# Interface swaps in a nanobody against an archaeal Trm112 family protein

The target was an archaeal Trm112 family protein: MREGFRIKRKLMDILACPIDKYYPLELHVFEEKEEIVEGLIVCPKCLRWYPIRDEIPEMLPDELREEKDDLPFLEKWKDRIPKKILLEGKPFNLRKKAET

The starting nanobody, numbered sequentially along its chain, was: QVQLQESGGGLVQPGGSLRLSCAASGFTFEFLIMGWFRQAPGKEREFVAASIPKGGLANYADSVKGRFTISTDNAKNTVYLQMNSLNSGDTAVYYCAASTFLTRRYYSAKMYQYWGQGTQVTVSS

Predicted complex (target, then binder):
């Protein structure tokens, strides 16, 4: 079983946005036991967000992001995610189209 | 210009040890994952080990777990692979790789943007 790389708070000291290189990034913790289990990493400059799922952060370029995975994550945590990210976050958000 | 340079390969007897080094130069501050892959003749390149250098975290392929150790010297921008209890199945060209992504798929070669030229490790009696 492969577990990936578990997030630690000290890791935030070295993380910059993989797209615009902005540092520091914002960490939002949604669930924590001995480790951070669920959360969100946000670039405040470009408003890209990066999920932490099951202790593992994923910071991928837009072309490797999947709407089918990202939108359910936003819905699951919508009461904890900053409204700016829910509405304006990149690459996907919950305001993906206007209904006219 | 980013460059990765492996060294430390060679001929070793079964049960022996080698330590590979991968020196990184250029714009290396963007590297989030450093990895080692290997390719035996006639086989596909396979994952060996990866780490987040400043995080101290490491993952290994099952075939090398307990025998190989990845480590880093961040002051020198160098990643090491200590290989113990070597057997003939470890004979391969070993490649150092670096990724600017943070991903669950650290075992997939396509997640790495930078590669060294490789260093030969041969285990023979």
């Amino acid at each position: 079983m492969r577990e990936g790389f578990r997030i630690k708070r000290k890791l935030m000291d070295i993380l910059a946005c993989p797209i615009d290189k902005y540092y520091p990034l914002e960490l939002h913790v949604f669930e924590e036991k001995e480790e951070i289990v669920e959360g969100l990493i946000v670039c405040p400059k470009c408003l890209r967000w990066y999920p932490i799922r099951d202790e593992i952060p994923e910071m991928l370029p837009d072309e490797l992001r999947e709407e089918k995975d990202d939108l359910p994550f936003l819905e699951k945590w919508k009461d904890r995610i900053p409204k700016k990210i829910l509405l304006e976050g990149k690459p996907f958000n919950l305001r993906k189209k206007a209904e006219t | 210009q980013v460059q990765l340079q492996e060294s430390g390969g060679g001929l070793v007897q079964p049960g022996g040890s080698l330590r590979l080094s991968c020196a990184a130069s250029g714009f290396t501050f963007e590297f989030l994952i450093m990895g080692w892959f290997r390719q035996a003749p006639g086989k596909e390149r396979e994952f060996v080990a990866a780490s987040i250098p400043k995080g101290g975290l490491a993952n290994y392929a099952d075939s090398v777990k307990g025998r190989f150790t990845i480590s880093t010297d961040n002051a020198k921008n160098t990643v090491y692979l200590q290989m113990n209890s070597l057997n003939s199945g470890d004979t391969a060209v070993y490649y150092c790789a670096a990724s600017t992504f943070l991903t669950r798929r650290y075992y997939s070669a396509k997640m790495y943007q930078y590669w060294g030229q490789g260093t030969q490790v041969t285990v023979s009696s």

All structures were predicted, and every verdict on binding was computed from them rather than measured.

## 1. Glu30Asp, Leu57Ile, Leu102Val and Arg105Lys

In the binder, Glu30 (CDR1) lay against target Lys21 and Leu57 (CDR2) against target Phe5. In CDR3, Leu102 contacted target Pro57 and Met59, sharing a backbone hydrogen bond with the latter, while Arg105 grazed target Leu64. In silico, the swaps lowered affinity sharply. No reliable pose emerged to show which was responsible, although each was chemically conservative.

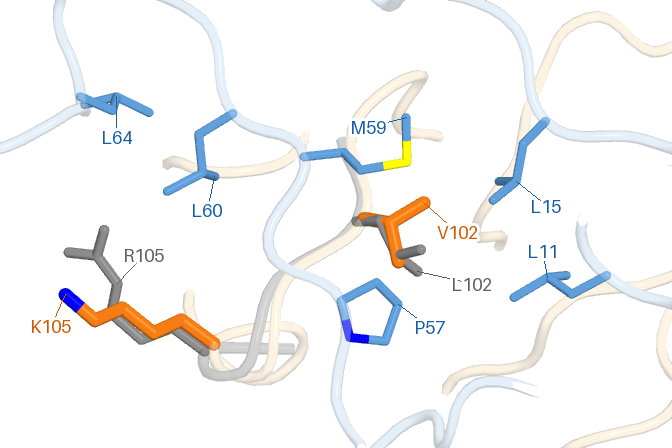
Leu102Val and Arg105Lys near target Pro57, Met59 and Leu64, with old side chains gray, new ones orange and target residues blue. These views use one predicted model apiece and draw its polar contacts as dashes; some don't hold up in repeat predictions, and the text doesn't count them.

## 2. Ile33Leu and Asn59Ser

Ile33 (CDR1) and Asn59 (CDR2) both rested on target Phe5. Predicted binding went down. Leu33 kept that contact, Ser59 lost it, and the pose shifted, breaking binder Arg104's hydrogen bond to the backbone of target Arg53. Looser packing around the ring may have unsettled the complex.

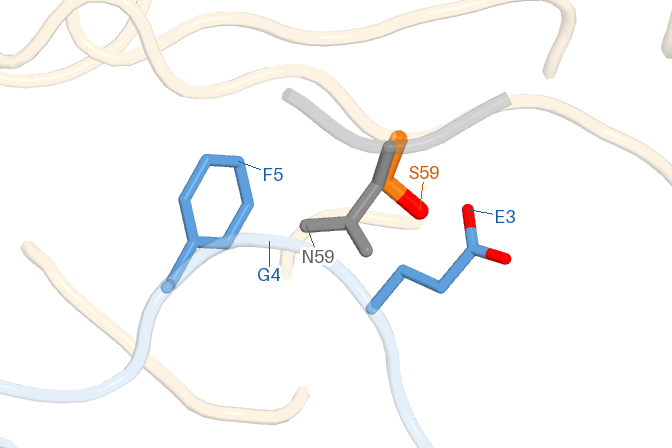
Asn59Ser beside target Gly4 and Phe5.

## 3. Phe101Leu and Tyr107Trp

In CDR3, Phe101 covered target Pro61 and Leu64, and Tyr107 brushed target Arg2. The complex was expected to form far less readily. Without a dependable pose, the effects of the smaller leucine and bulkier tryptophan could not be separated.

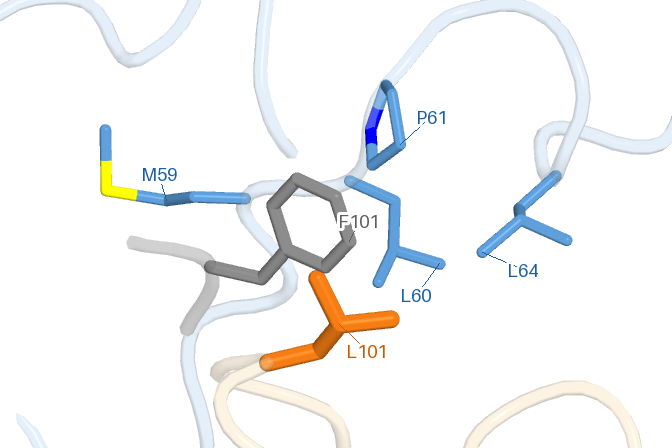
Phe101Leu beside target Pro61 and Leu64.

## 4. Ile52Lys and Phe101Gln

Ile52 (CDR2) bridged target Phe5 and Leu11, while Phe101 met target Pro61 and Leu64. The computed call was strongly unfavorable. The mutant could not be placed with confidence; burying a lysine charge among hydrophobic residues was one plausible cost.

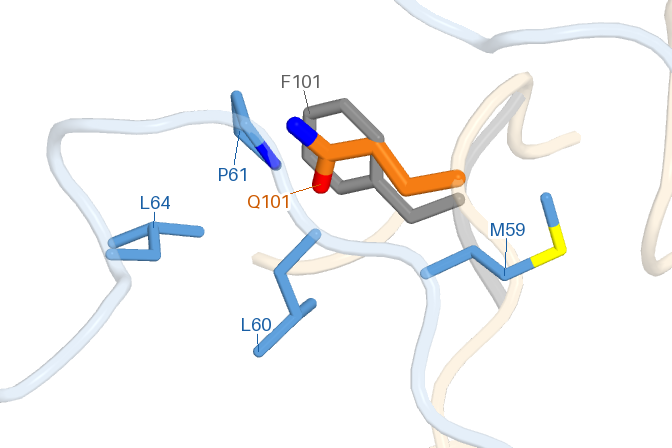
Phe101Gln laid onto the incumbent's pose, near target Pro61 and Leu64.

## 5. Leu32Ala and Ile33Glu

In CDR1, Leu32 skimmed target Leu15 and Ile33 pressed on target Phe5. Modelled affinity fell steeply. No trustworthy pose resulted, possibly because a carboxylate is a poor partner for the face of an aromatic ring.

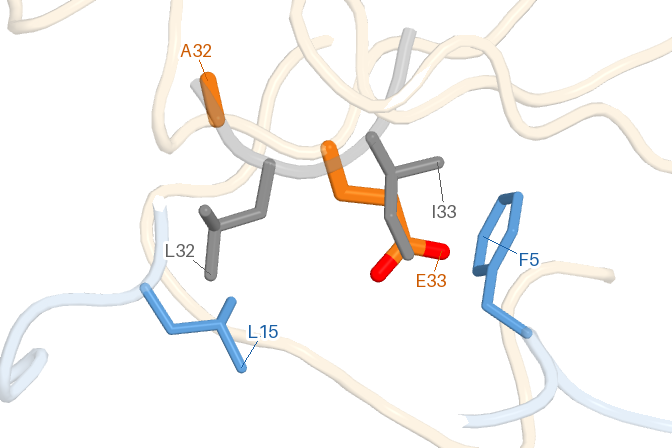
Ile33Glu and Leu32Ala near target Phe5 and Leu15.

## 6. Glu30Lys, Leu57Ile, Leu102Val and Tyr106Thr

Glu30 adjoined target Lys21, Leu57 target Phe5, and Leu102 target Pro57 and Met59; Tyr106 (CDR3) lay over target Gly4 and Phe5. Predicted binding dropped heavily. The pose was unresolved, leaving repulsion between lysines and loss of aromatic packing as conjectures.

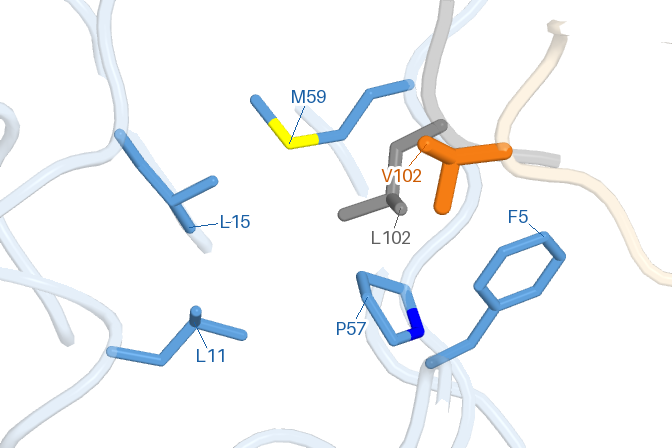
Leu102Val near target Pro57 and Met59.

## 7. Phe101Leu and Leu102Val

These neighbors contacted target Pro61 and Leu64, and target Pro57 and Met59, respectively. The complex was predicted to form about as readily, so the starting design remained the incumbent. Leu101 met target Leu60 and Pro61, while Val102 kept leucine's contacts and added target Phe5. In the shifted pose, gains such as a salt bridge from binder Arg105 to target Glu66 apparently offset lost CDR2 packing. Suspicion for mutants 1, 3 and 6 thus moved toward their other swaps.

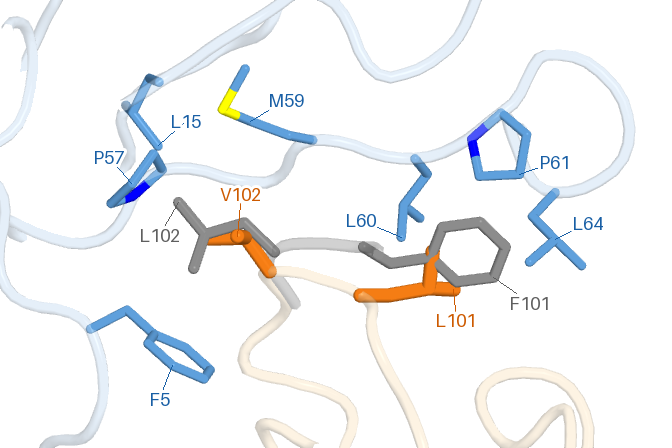
Leu102Val and Phe101Leu near target Met59, Leu60 and Pro61.

## 8. Glu30Gly, Lys54Arg, Gly55Ala and Phe101Gly

Glu30 touched target Lys21, and Phe101 target Pro61 and Leu64. In CDR2, Lys54 leaned on target Ile14 and Gly55 had no lasting partner. The computed call was neutral, and the incumbent stayed. Arg54 retained the isoleucine contact, the other new residues made only glancing contacts, and binder Leu102 gained target Leu15. A ring at binder position 101 seemed dispensable in this combination.

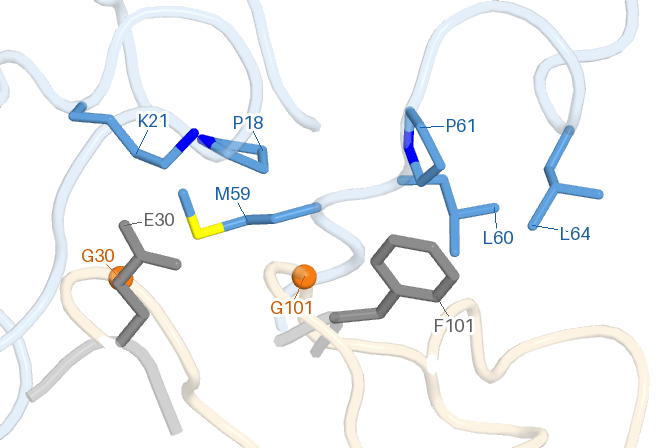
Phe101Gly and Glu30Gly near target Pro18, Lys21 and Pro61.

## 9. Gly56Asp and Phe101Tyr

Gly56 (CDR2) made no consistent contact, whereas Phe101 sat on target Pro61 and Leu64. In silico, affinity rose, and this mutant became the incumbent. Asp56 remained unengaged, while Tyr101 kept both contacts and added target Leu60. Broader packing was a likely contributor, though neither swap was tested alone.

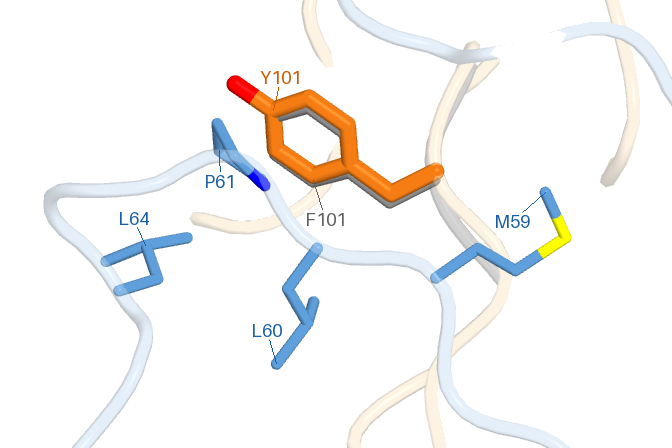
Phe101Tyr beside target Leu60, Pro61 and Leu64.

## 10. Glu30Asp, Ser51Pro, Leu102Arg and Tyr106Ala

Glu30 met target Lys21, Ser51 (CDR2) grazed target Phe5, and Leu102 held target Pro57 and Met59. Tyr106 contacted target Phe5 and hydrogen-bonded to the target backbone at Met1 and Glu3. Predicted binding went far down. The pose moved: Arg102 kept only target Pro57, Asp30 brushed target Arg2, and Pro51 and Ala106 disengaged. A charged side chain probably suited leucine's hydrophobic site poorly, and alanine could not replace tyrosine's ring or hydroxyl.

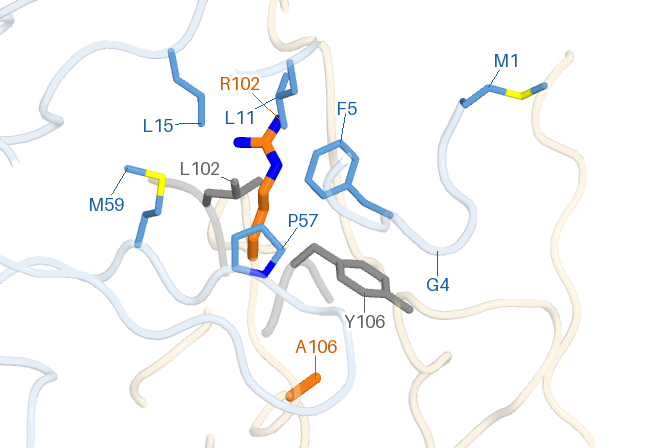
Leu102Arg and Tyr106Ala near target Phe5, Pro57 and Met59.

## 11. Tyr101Arg, Arg104Thr, Arg105Lys and Tyr107Asn

Tyr101 covered target Leu60, Pro61 and Leu64. Arg104 (CDR3) lay along target Ile56, bonded to the backbone of target Arg53 and formed a salt bridge with target Glu58. Arg105 skimmed target Leu60, and Tyr107 lacked a steady partner. The complex was expected to form much less readily. No credible pose remained, but threonine was presumably too short to reproduce Arg104's network.

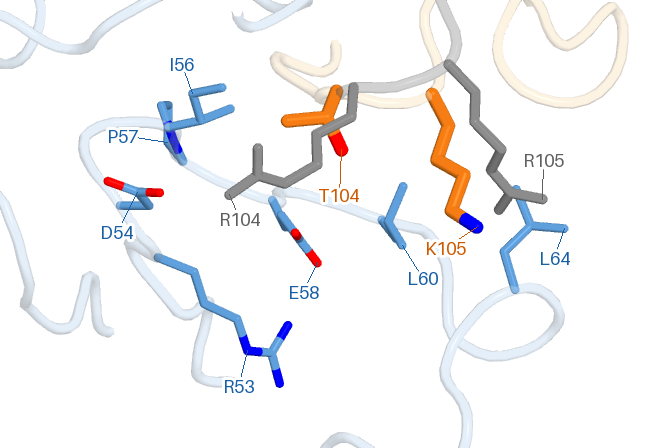
Arg104Thr and Arg105Lys near target Arg53, Glu58 and Leu60.

## 12. Tyr101His and Thr103His

Tyr101 lay on target Leu60, Pro61 and Leu64, and Thr103 (CDR3) hydrogen-bonded to target Glu58. The predicted effect was strongly unfavorable. The pose was too uncertain to explain why, although histidine is considerably bulkier than threonine.

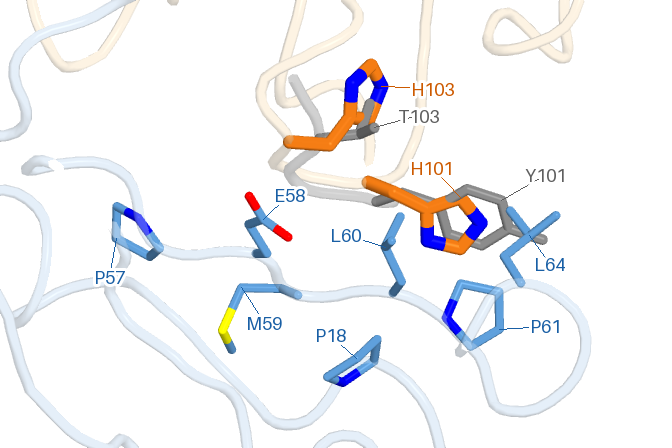
Tyr101His and Thr103His near target Glu58, Leu60 and Pro61.

## 13. Ser51Arg and Lys54Arg

Ser51 lightly touched target Phe5, and Lys54 rested on target Ile14. Modelled affinity increased, and both swaps entered the incumbent. The arginines made the same contacts as their predecessors, which left the gain unexplained.

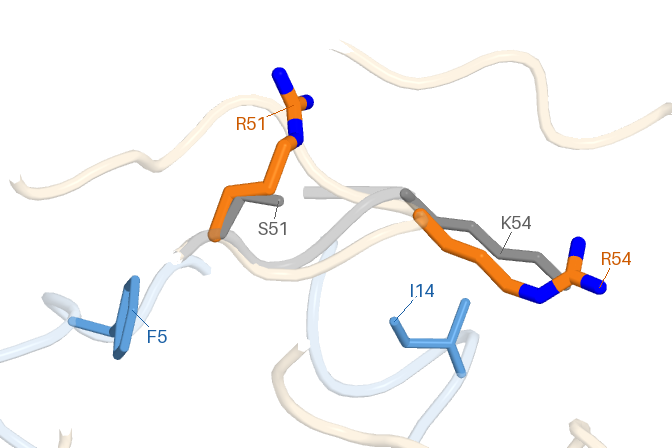
Lys54Arg and Ser51Arg near target Ile14 and Phe5.

## 14. Glu30Asp, Arg51Ser, Ser99Thr and Thr100Glu

Glu30 formed a salt bridge with target Lys21, and Arg51 grazed target Phe5. In CDR3, Ser99 had no stable contact and Thr100 brushed target Pro18. Predicted binding went up, giving a new incumbent. Glu100 took over the salt bridge, Asp30 and Thr99 were unengaged, and Ser51 still grazed the ring. Binder Leu32 gained target Leu15, binder Asn59 gained target Phe5, and Tyr101 traded target Leu60 and Leu64 for Pro18. The target lysine may have been better approached from CDR3.

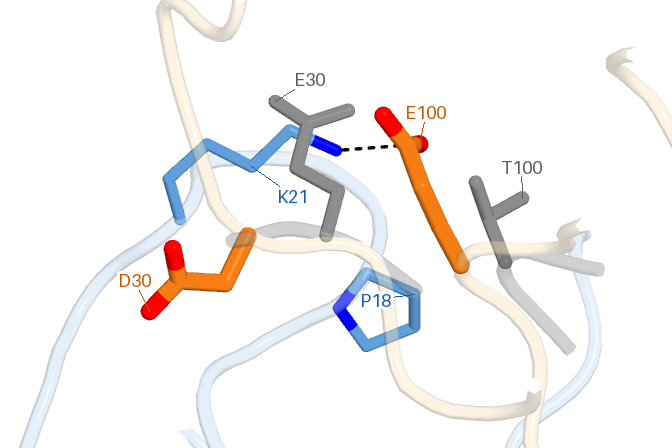
Thr100Glu and Glu30Asp near target Pro18 and Lys21.

## 15. Ser51Asp, Leu57Phe, Leu102Phe and Thr103Asn

Ser51 skimmed target Phe5 and Leu57 pressed on it; Leu102 held target Pro57 and Met59, and Thr103 grazed target Gly4, Glu58 and Leu60. The complex was predicted to form far less readily. Phe57 added target Glu3 and Gly4, Phe102 exchanged target Pro57 for Phe5 and Leu11, Asn103 settled on target Leu60, and Asp51 lost contact. The larger rings may have displaced the binder, whose Ile52 left target Leu11.

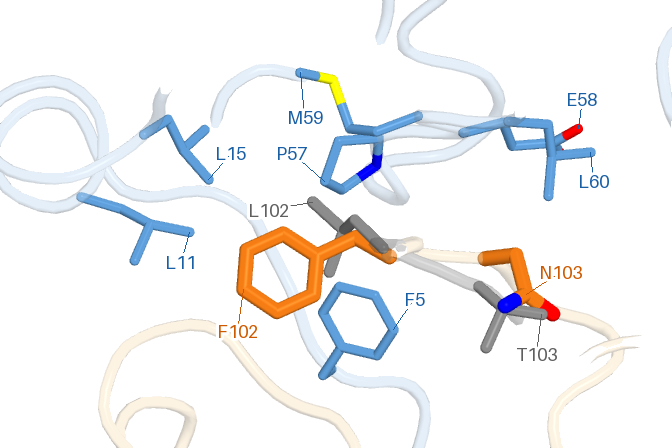
Leu102Phe and Thr103Asn near target Phe5, Met59 and Leu60.

## 16. Asn59Tyr and Leu102Pro

Asn59 touched target Phe5 and hydrogen-bonded to the backbone of target Gly4, while Leu102 paired backbones with target Met59. The computed verdict was strongly unfavorable. No reliable pose was found. Proline lacks an amide hydrogen and may have disrupted the pairing, though the tyrosine could also have interfered.

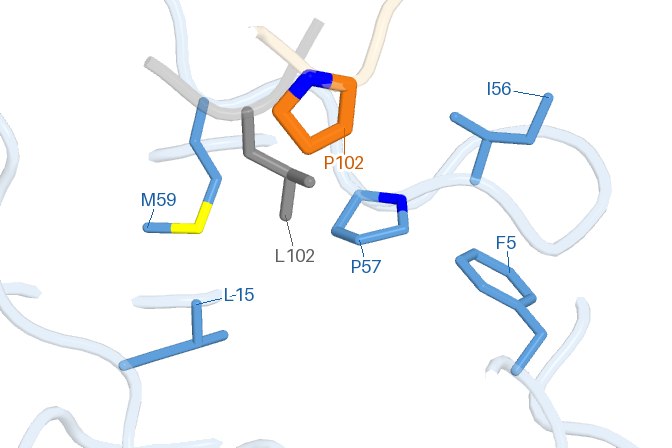
Leu102Pro near target Pro57 and Met59.

## 17. Asn59Tyr and Tyr101Met

Asn59 engaged target Gly4 and Phe5, and Tyr101 lay against target Pro18 and Pro61. In silico, affinity fell sharply. The pose was again indeterminate. Asn59Tyr was shared with the previous mutant, which suggested crowding there without proving it.

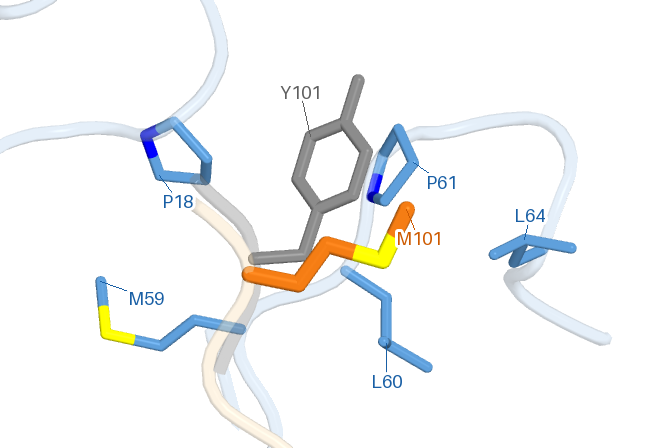
Tyr101Met near target Pro18 and Pro61.

## 18. Ile52Val and Arg104Lys

Ile52 spanned target Phe5 and Leu11, and Arg104 engaged target Glu3, Gly4, Arg53, Ile56 and Glu58. Predicted binding went down steeply. Val52 no longer reached target Leu11, and Lys104 kept only target Glu58, without the salt bridge. Preserving hydrophobicity and charge apparently did not make up for isoleucine's reach and arginine's multiple hydrogen-bond donors.

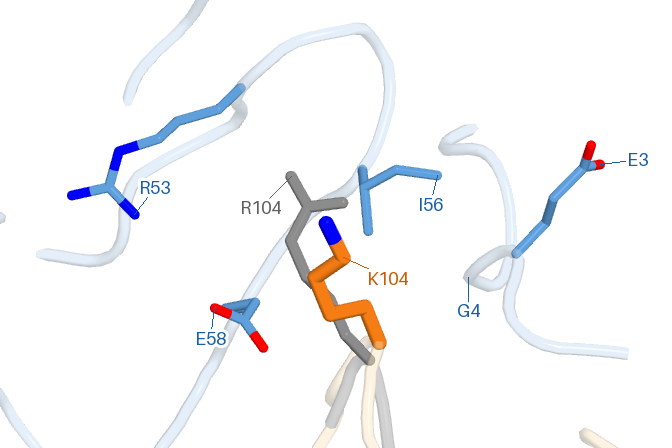
Arg104Lys near target Arg53, Ile56 and Glu58.

## The final design and the target's preferences

Mutant 14 was the best overall and was predicted to bind far better than the start, with a confidently modelled interface. It carried Glu30Asp, Lys54Arg, Gly56Asp, Ser99Thr, Thr100Glu and Phe101Tyr.

Its sequence was: QVQLQESGGGLVQPGGSLRLSCAASGFTFDFLIMGWFRQAPGKEREFVAASIPRGDLANYADSVKGRFTISTDNAKNTVYLQMNSLNSGDTAVYYCAATEYLTRRYYSAKMYQYWGQGTQVTVSS

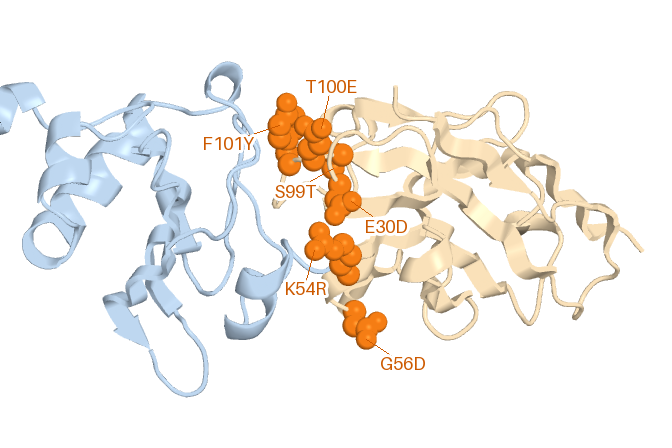
The final complex, with the target pale blue, the binder pale orange and side chains that differ from the start as orange spheres.

The predictions favored a close-fitting collar around target Phe5, built from binder Ile33, Ile52, Leu57 and Tyr106, with the compact Asn59 bonding to the adjacent target backbone. In CDR3, they favored a medium aliphatic residue at 102, paired by its backbone with target Met59; arginine at 104, reaching target Glu58 and the backbone of target Arg53; and glutamate at 100, facing target Lys21. Binder position 101 was more permissive, although every improved design had tyrosine there, against target Pro61.

Because swaps always came in groups, the cautions remain inferences. The predictions disfavored mutants that put charge at binder positions 33, 52 or 102, proline at 102, or rings at 57, 59 or 102, and those that replaced Arg104 or Tyr106 with smaller residues.